Substitutions in a minibinder against the chaperone Skp

Target, the molecular chaperone Skp from Bacteroidota: MKRTIKVILFAVFFAASNLLNAQATLKLGHIDTQALIAAMPETKIAQTNLEKEAKSLEEAMEIMEVEYRNKLNDYVQKRDSLVALVRANREQELQELQQRIQGFEQQAQQQLQQKQQELFKPIMAKAKKAIEDVARENSFYYIFEMSTGAIVYASPESTDILALVKKKLGIL

Starting minibinder: DDEDEELLREAQEAAEEIMRRNGGDPDNAEEIQQELAEAARELAHRHEEEHGSGRHHFISFLLFMFFSFYLFFYQFFNQ

All structures and binding outcomes here are computed by a prediction model, not measured.

Design 1. In the starting binder's third helix, Ser60 grazes target Glu105, and Phe61 lies against Ala54, Leu57, Glu58, Ala108, Gln109 and Leu112. What does S60V/F61L do? Result: Predicted binding is stronger, and this design becomes the parent, the best so far and the base for further substitutions. Leu61 meets target Met61, Ala108, Gln109 and Leu112, while Val60 stays peripheral. Binder Asp4 and Arg55 gain salt bridges to target Lys55 and Glu58, and binder Leu8 reaches Glu51. The smaller leucine may let the binder settle differently.

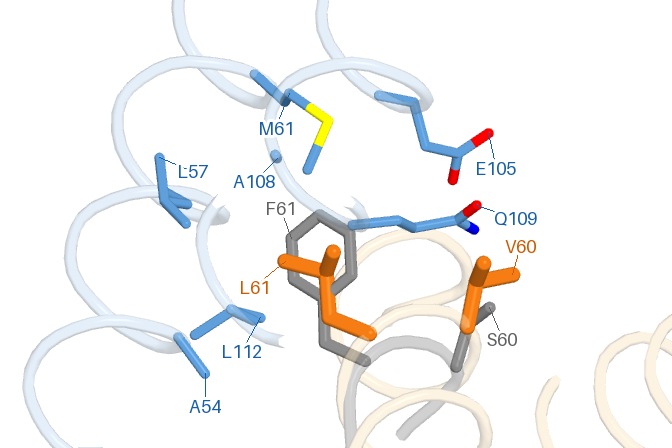
F61L and S60V near target Met61, Ala108 and Leu112, with old side chains gray, new ones orange and target residues blue. These views use one predicted model apiece and draw its polar contacts as dashes; the discussion ignores those that don't recur across predictions.

Design 2. Binder Phe58 rests on target Ala54, Lys55 and Glu58, and Phe77 on Thr33, Met124 and Lys128. How does F58Y/F77M fare? Result: The calculation strongly disfavors it. Tyr58 keeps only Glu58, Met77 keeps only Thr33, and both new salt bridges disappear. Flexible methionine may fill the ring's space poorly.

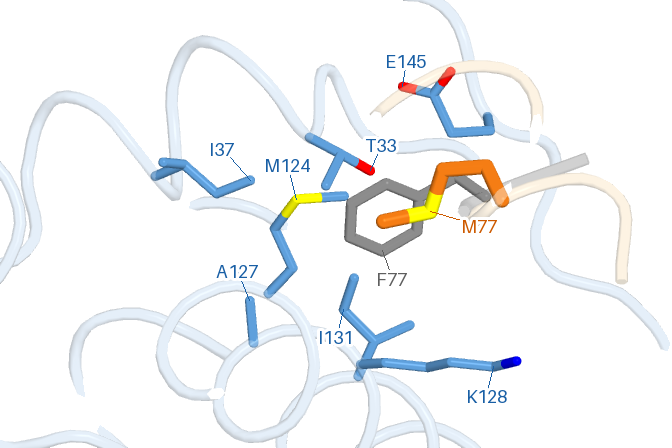
F77M near target Thr33, Met124 and Lys128.

Design 3. Binder Leu61 sits by target Ala108 and Leu112, while Phe72 covers Gln117, Phe120, Lys121 and Met124. What follows from L61F/F72I? Result: Predicted binding is weaker. Phe61 touches more of the target, but Ile72 loses Phe120 and Lys121, and binder Phe69 loses its backbone hydrogen bond to Gln116. Losing the contact between aromatic rings may outweigh the gain.

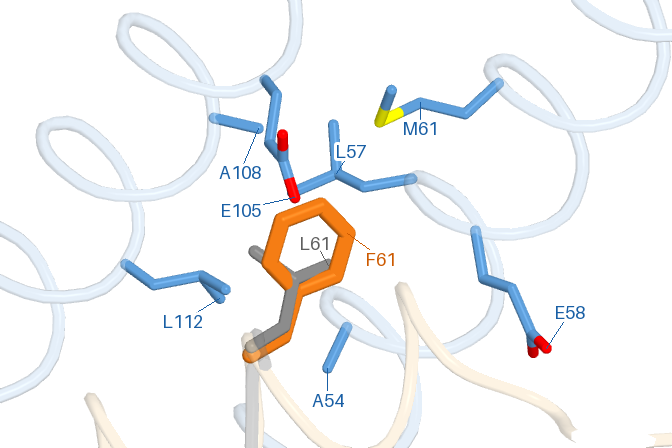
L61F among target Ala54, Leu57, Ala108 and Leu112.

Design 4. Binder His57 touches target Met61 and hydrogen-bonds to Glu65 and Glu105, and Phe76 contacts Met124, Ala125 and Lys128. What about H57N/F76Q? Result: The pair is computed to be unfavorable. Asn57 keeps the bond to Glu65 but not Glu105, and Gln76 retains only Met124. Both amides probably cover less surface than the rings did.

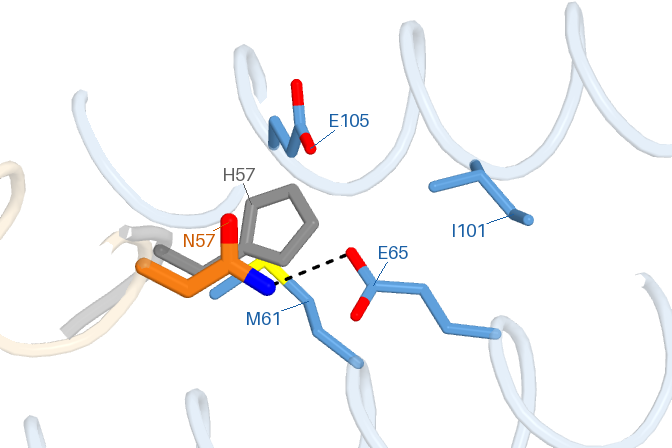
H57N near target Met61, Glu65 and Glu105.

Design 5. Binder Glu16, in the first helix, brushes target Gln34, and Phe69 lies along Gln116, Phe120 and Met124. Phe58 and Phe77 sit as before. How does E16D/F58L/F69A/F77W compare? Result: It is predicted to weaken binding. Leu58 preserves its partners and Trp77 adds Ile131, but Asp16 has no lasting contact and Ala69 keeps only the backbone bond to Gln116. The space left at 69 is a plausible cause.

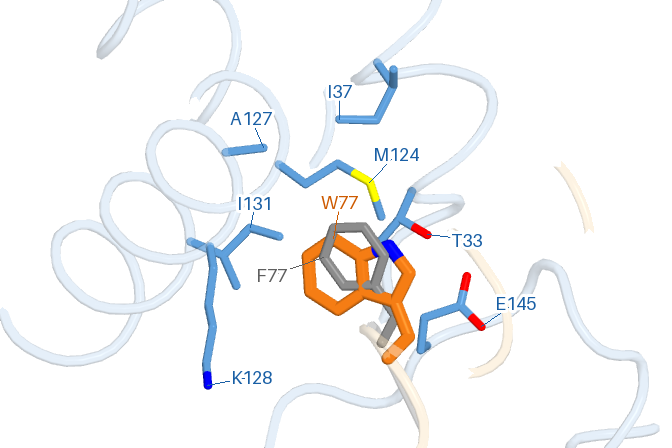
F77W near target Thr33, Met124, Lys128 and Ile131.

Design 6. Binder Asp4 pairs with target Lys55, and Phe77 lies by Met124 and Lys128. What happens with D4Y/F77H? Result: Predicted binding is much weaker, and the model cannot place the binder reliably. Tyrosine cannot form the salt bridge, and histidine is more polar than phenylalanine, so either could contribute.

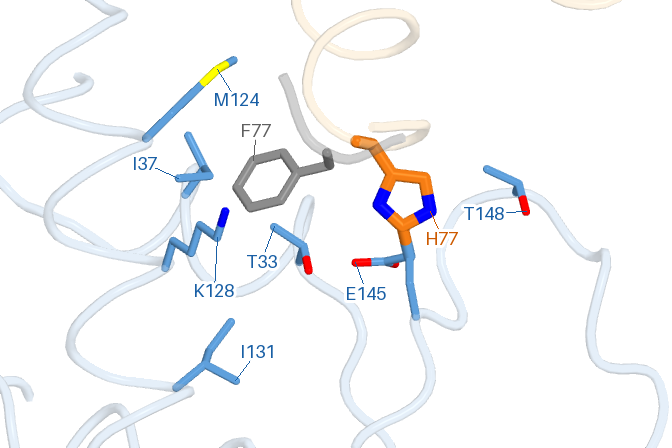
F77H near target Thr33, Met124 and Lys128.

Design 7. Binder Arg55, in a loop, pairs with target Glu58. Ser68 skims Gln113 and Gln116, Glu16 skims Gln34, and Phe72 covers Phe120. What is the effect of E16M/R55E/S68G/F72I? Result: The set is computed to be highly unfavorable, with no dependable bound arrangement. Binder Glu55 may repel target Glu58, glycine may loosen the helix, and the ring at 72 is gone again.

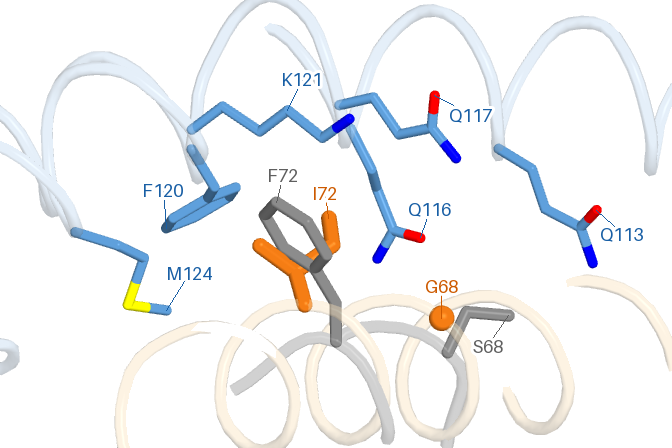
F72I and S68G near target Gln113, Gln116 and Phe120.

Design 8. Binder Glu16 and Tyr70 lightly touch target Gln34. Phe73 and Phe77 share Thr33 and Met124, with Phe73 also on Gln34. Where does E16Q/Y70I/F73L/F77T lead? Result: It is strongly disfavored by the calculation, and the binder's position becomes uncertain. Removing three rings together probably strips too much surface from the helix's end.

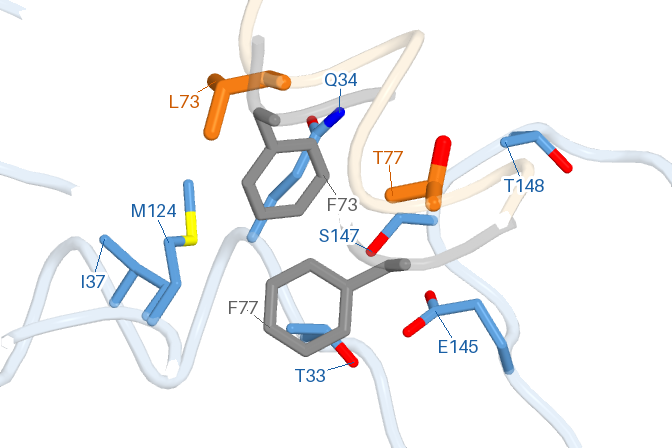
F73L and F77T near target Thr33, Ile37 and Met124.

Design 9. Binder Tyr74 leans on target Thr148, Arg55 pairs with Glu58, and Glu16 and Ser68 make only glancing contacts. What comes of E16Y/R55Y/S68Q/Y74N? Result: Predicted binding is far weaker. Gln68 gains a hydrogen bond to Gln113, but Tyr55 loses the salt bridge, Asn74 hardly reaches Thr148, and Tyr16 stays marginal. The losses at 55 and 74 likely dominate.

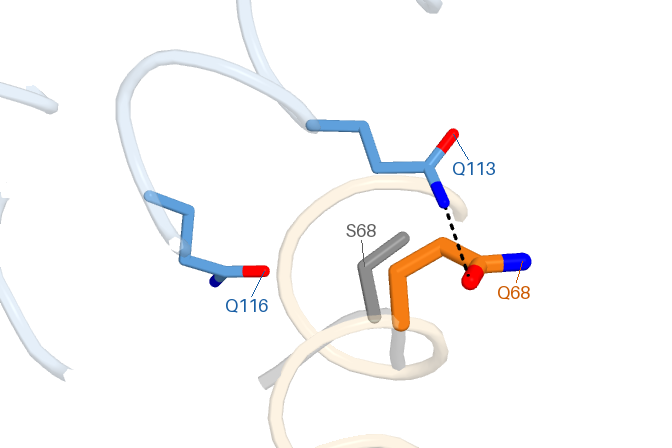
S68Q beside target Gln113 and Gln116.

Design 10. Binder Phe64 lies across target Gln109 and Gln113, and Tyr70 grazes Gln34. How is F64Y/Y70D received? Result: The pair is predicted to weaken binding greatly, leaving no trustworthy complex. The old contacts do not explain so large a change, though aspartate is generally poor at sustaining a helix.

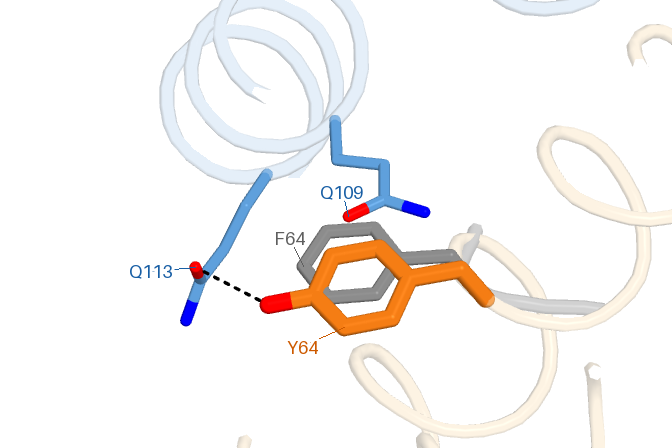
F64Y beside target Gln109 and Gln113.

Design 11. Binder Leu61 contacts target Met61, Ala108, Gln109 and Leu112, and Phe73 contacts Thr33, Gln34 and Met124. What does L61Y/F73L bring? Result: The calculation heavily disfavors it. Tyr61 trades target Met61 for Ala54, Leu57 and Glu58, and Leu73 loses Thr33. Binder Leu8 and Phe69 let go of Glu51 and Met124. A bulky polar ring may suit the largely nonpolar site around 61 poorly.

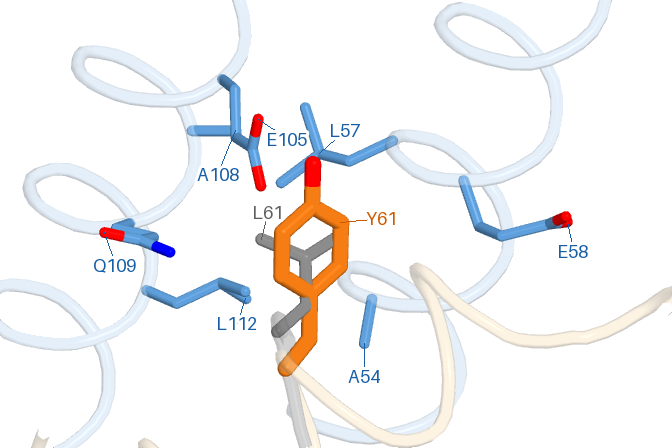
L61Y among target Ala54, Leu57, Ala108 and Leu112.

Design 12. Binder Met65 touches target Leu50, and its backbone bonds to Gln116. Arg55, Phe72 and Phe77 engage Glu58, Phe120 and Lys128, respectively. What results from R55M/M65F/F72W/F77Y? Result: Predicted binding is much weaker, and no placement is convincing. The salt bridge's positive charge is removed, and three larger side chains may crowd the interface.

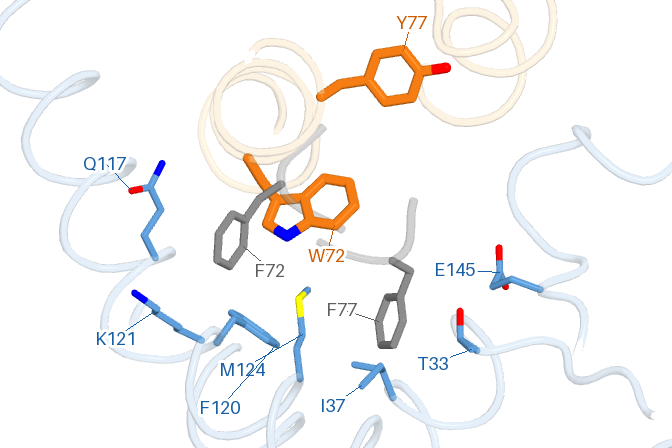
F72W and F77Y, overlaid on the parent's pose, near target Thr33, Phe120 and Met124.

Design 13. Binder Leu8 contacts target Glu51 and Met65 contacts Leu50, while Leu62 and Asn78 just reach Ala54 and Thr148. How does L8F/L62I/M65L/N78D perform? Result: Predicted binding is essentially unchanged, and the parent stays. Phe8 adds Gln47, Leu65 adds side-chain contact with Leu112 and Gln116, Ile62 stays marginal, and Asp78 has no stable partner. Binder Glu5 bonds to target Glu51 through the backbone, but their like charges may offset the gains.

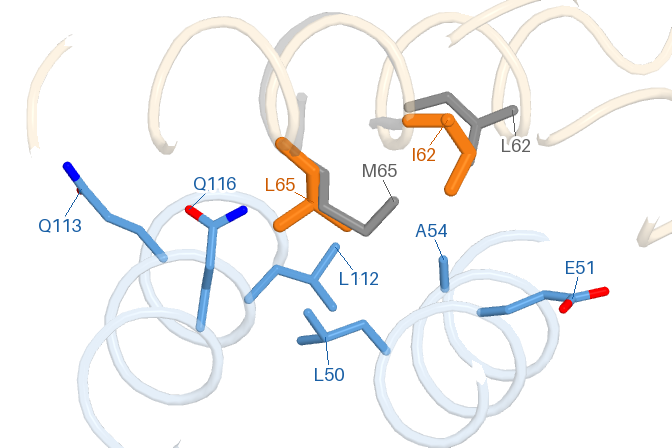
M65L and L62I near target Leu50, Ala54 and Leu112.

Design 14. Binder Arg55 pairs with target Glu58, Leu61 meets Leu112, Phe69 meets Phe120, and Phe73 meets Thr33. What does R55Y/L61Y/F69W/F73Y do? Result: It is computed to be very unfavorable, and the binding geometry is unresolved. Lost charge pairing and added bulk are both plausible causes.

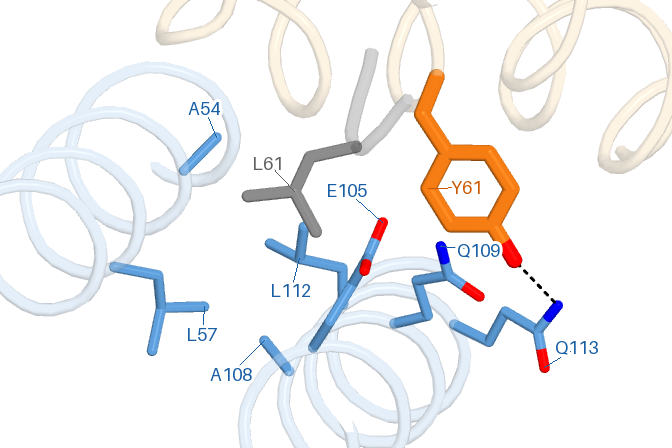
L61Y near target Leu57, Ala108 and Leu112.

Design 15. Binder Phe58 rests on target Ala54, Lys55 and Glu58, and Ser68 skims Gln113. Phe73 and Phe76 share Met124, also reaching Thr33 and Ala125, respectively. How does F58Y/S68Q/F73I/F76Y turn out? Result: It is favored by the calculation and becomes the parent. Tyr58 keeps its partners, Gln68 hydrogen-bonds to Gln113, Ile73 adds Ile37, and Tyr76 holds Met124 and Lys128. Binder Phe69 shifts from Met124 to Ile37 and Thr43. The longer polar reach at 68 and a branched side chain at 73 may help, though neither is tested alone and design 9 also has Gln68.

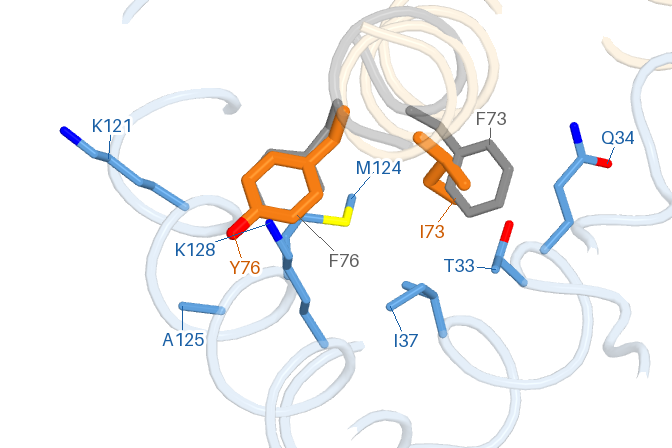
F73I and F76Y near target Thr33, Ile37, Met124 and Lys128.

Design 16. In the new parent, binder His57 bonds to target Glu65 and Phe72 covers Phe120 and Lys121. Ile73 and Phe77 share Thr33 and Ile37. What follows from H57N/F72M/I73L/F77L? Result: The set is predicted to weaken binding. Asn57 keeps its bond, but Met72 loses Lys121, Leu73 retains only Gln34, and Leu77 swaps Ile37 and Lys128 for Glu145. Side-chain shape, not just hydrophobicity, seems to matter here.

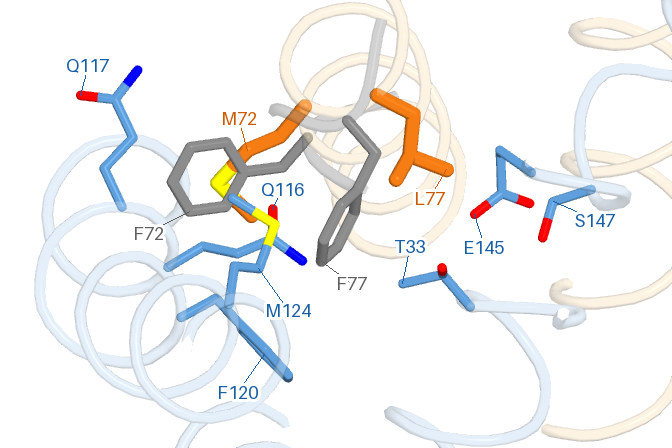
F72M and F77L near target Thr33, Phe120 and Met124.

Design 17. Binder Asp2 has no lasting target contact, while Phe69 nestles against Ile37, Thr43 and Phe120. What about D2E/F69Q? Result: Predicted binding is weaker. Glu2 remains free, and Gln69 hydrogen-bonds to Gln47 but leaves Ile37 and Thr43. Binder Arg55 also loses its salt bridge. The new bond apparently does not repay these losses.

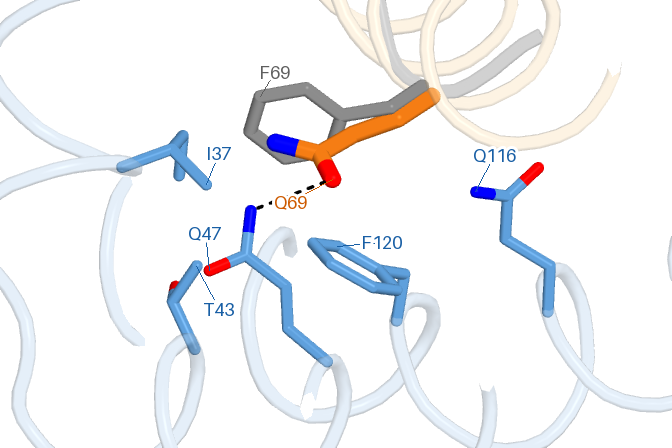
F69Q among target Ile37, Thr43, Gln47 and Phe120.

Design 18. Binder Tyr58 lies on target Ala54, Lys55 and Glu58, and Phe69 on Ile37, Thr43 and Phe120. How does Y58F/F69R compare? Result: The calculation finds little difference, so the parent stays. Phe58 keeps the same partners. Arg69 leaves Ile37 and Thr43 but hydrogen-bonds to Gln47 and Gln116 while lying against Phe120. Its long chain and polar tip may together make up for the ring.

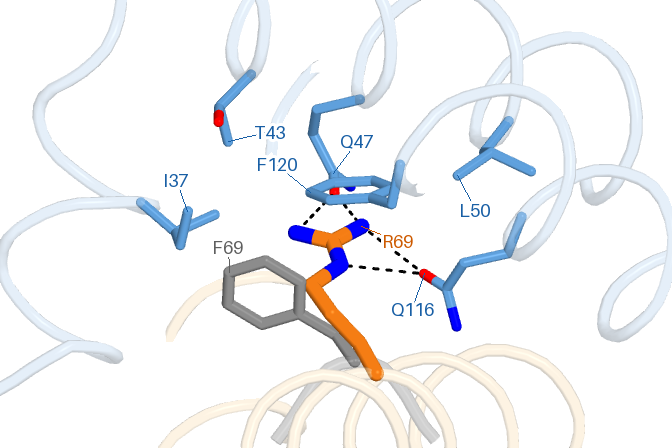
F69R near target Gln47, Gln116 and Phe120.

The best overall is design 15, which carries S60V/F61L/F58Y/S68Q/F73I/F76Y. Its predicted binding is far stronger than the starting binder's, and its interface is modelled with confidence.

Final minibinder: DDEDEELLREAQEAAEEIMRRNGGDPDNAEEIQQELAEAARELAHRHEEEHGSGRHHYIVLLLFMFFQFYLFIYQYFNQ

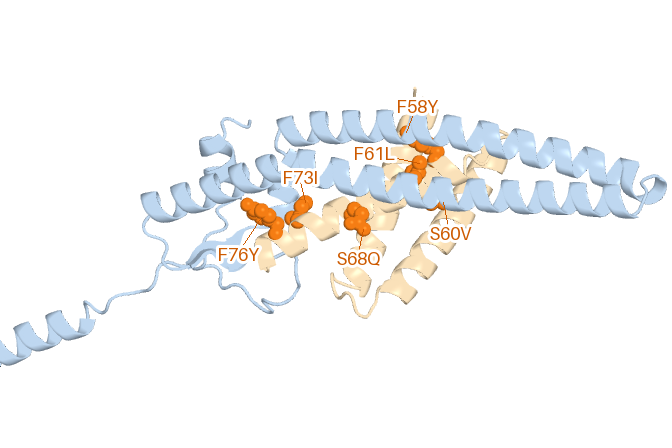
The final complex, with the target pale blue, the binder pale orange and side chains that differ from the start shown as orange spheres.

Against this target, the predictions favor a long, mostly hydrophobic helix face supported by polar contacts. Binder Phe72 covers target Phe120 and Met124, and Phe77 covers Thr33, Ile37 and Lys128; every design replacing either is disfavored. The favored combination has leucine at 61 against Ala108 and Leu112, isoleucine at 73 against Ile37, and rings at 58, 64, 70, 74 and 76. Position 65 accepts methionine or leucine beside Leu50, and 69 appears to need a large side chain, phenylalanine or arginine, beside Phe120.

The preferred polar pairings join binder Asp4 to target Lys55, Arg55 to Glu58, His57 to Glu65, and Gln68 to Gln113. The predictions argue against removing those salt bridges, placing tyrosine at 61 or leucine at 73, and shrinking 69 to alanine or glutamine. Because substitutions always come in groups, each preference for a single position remains an inference.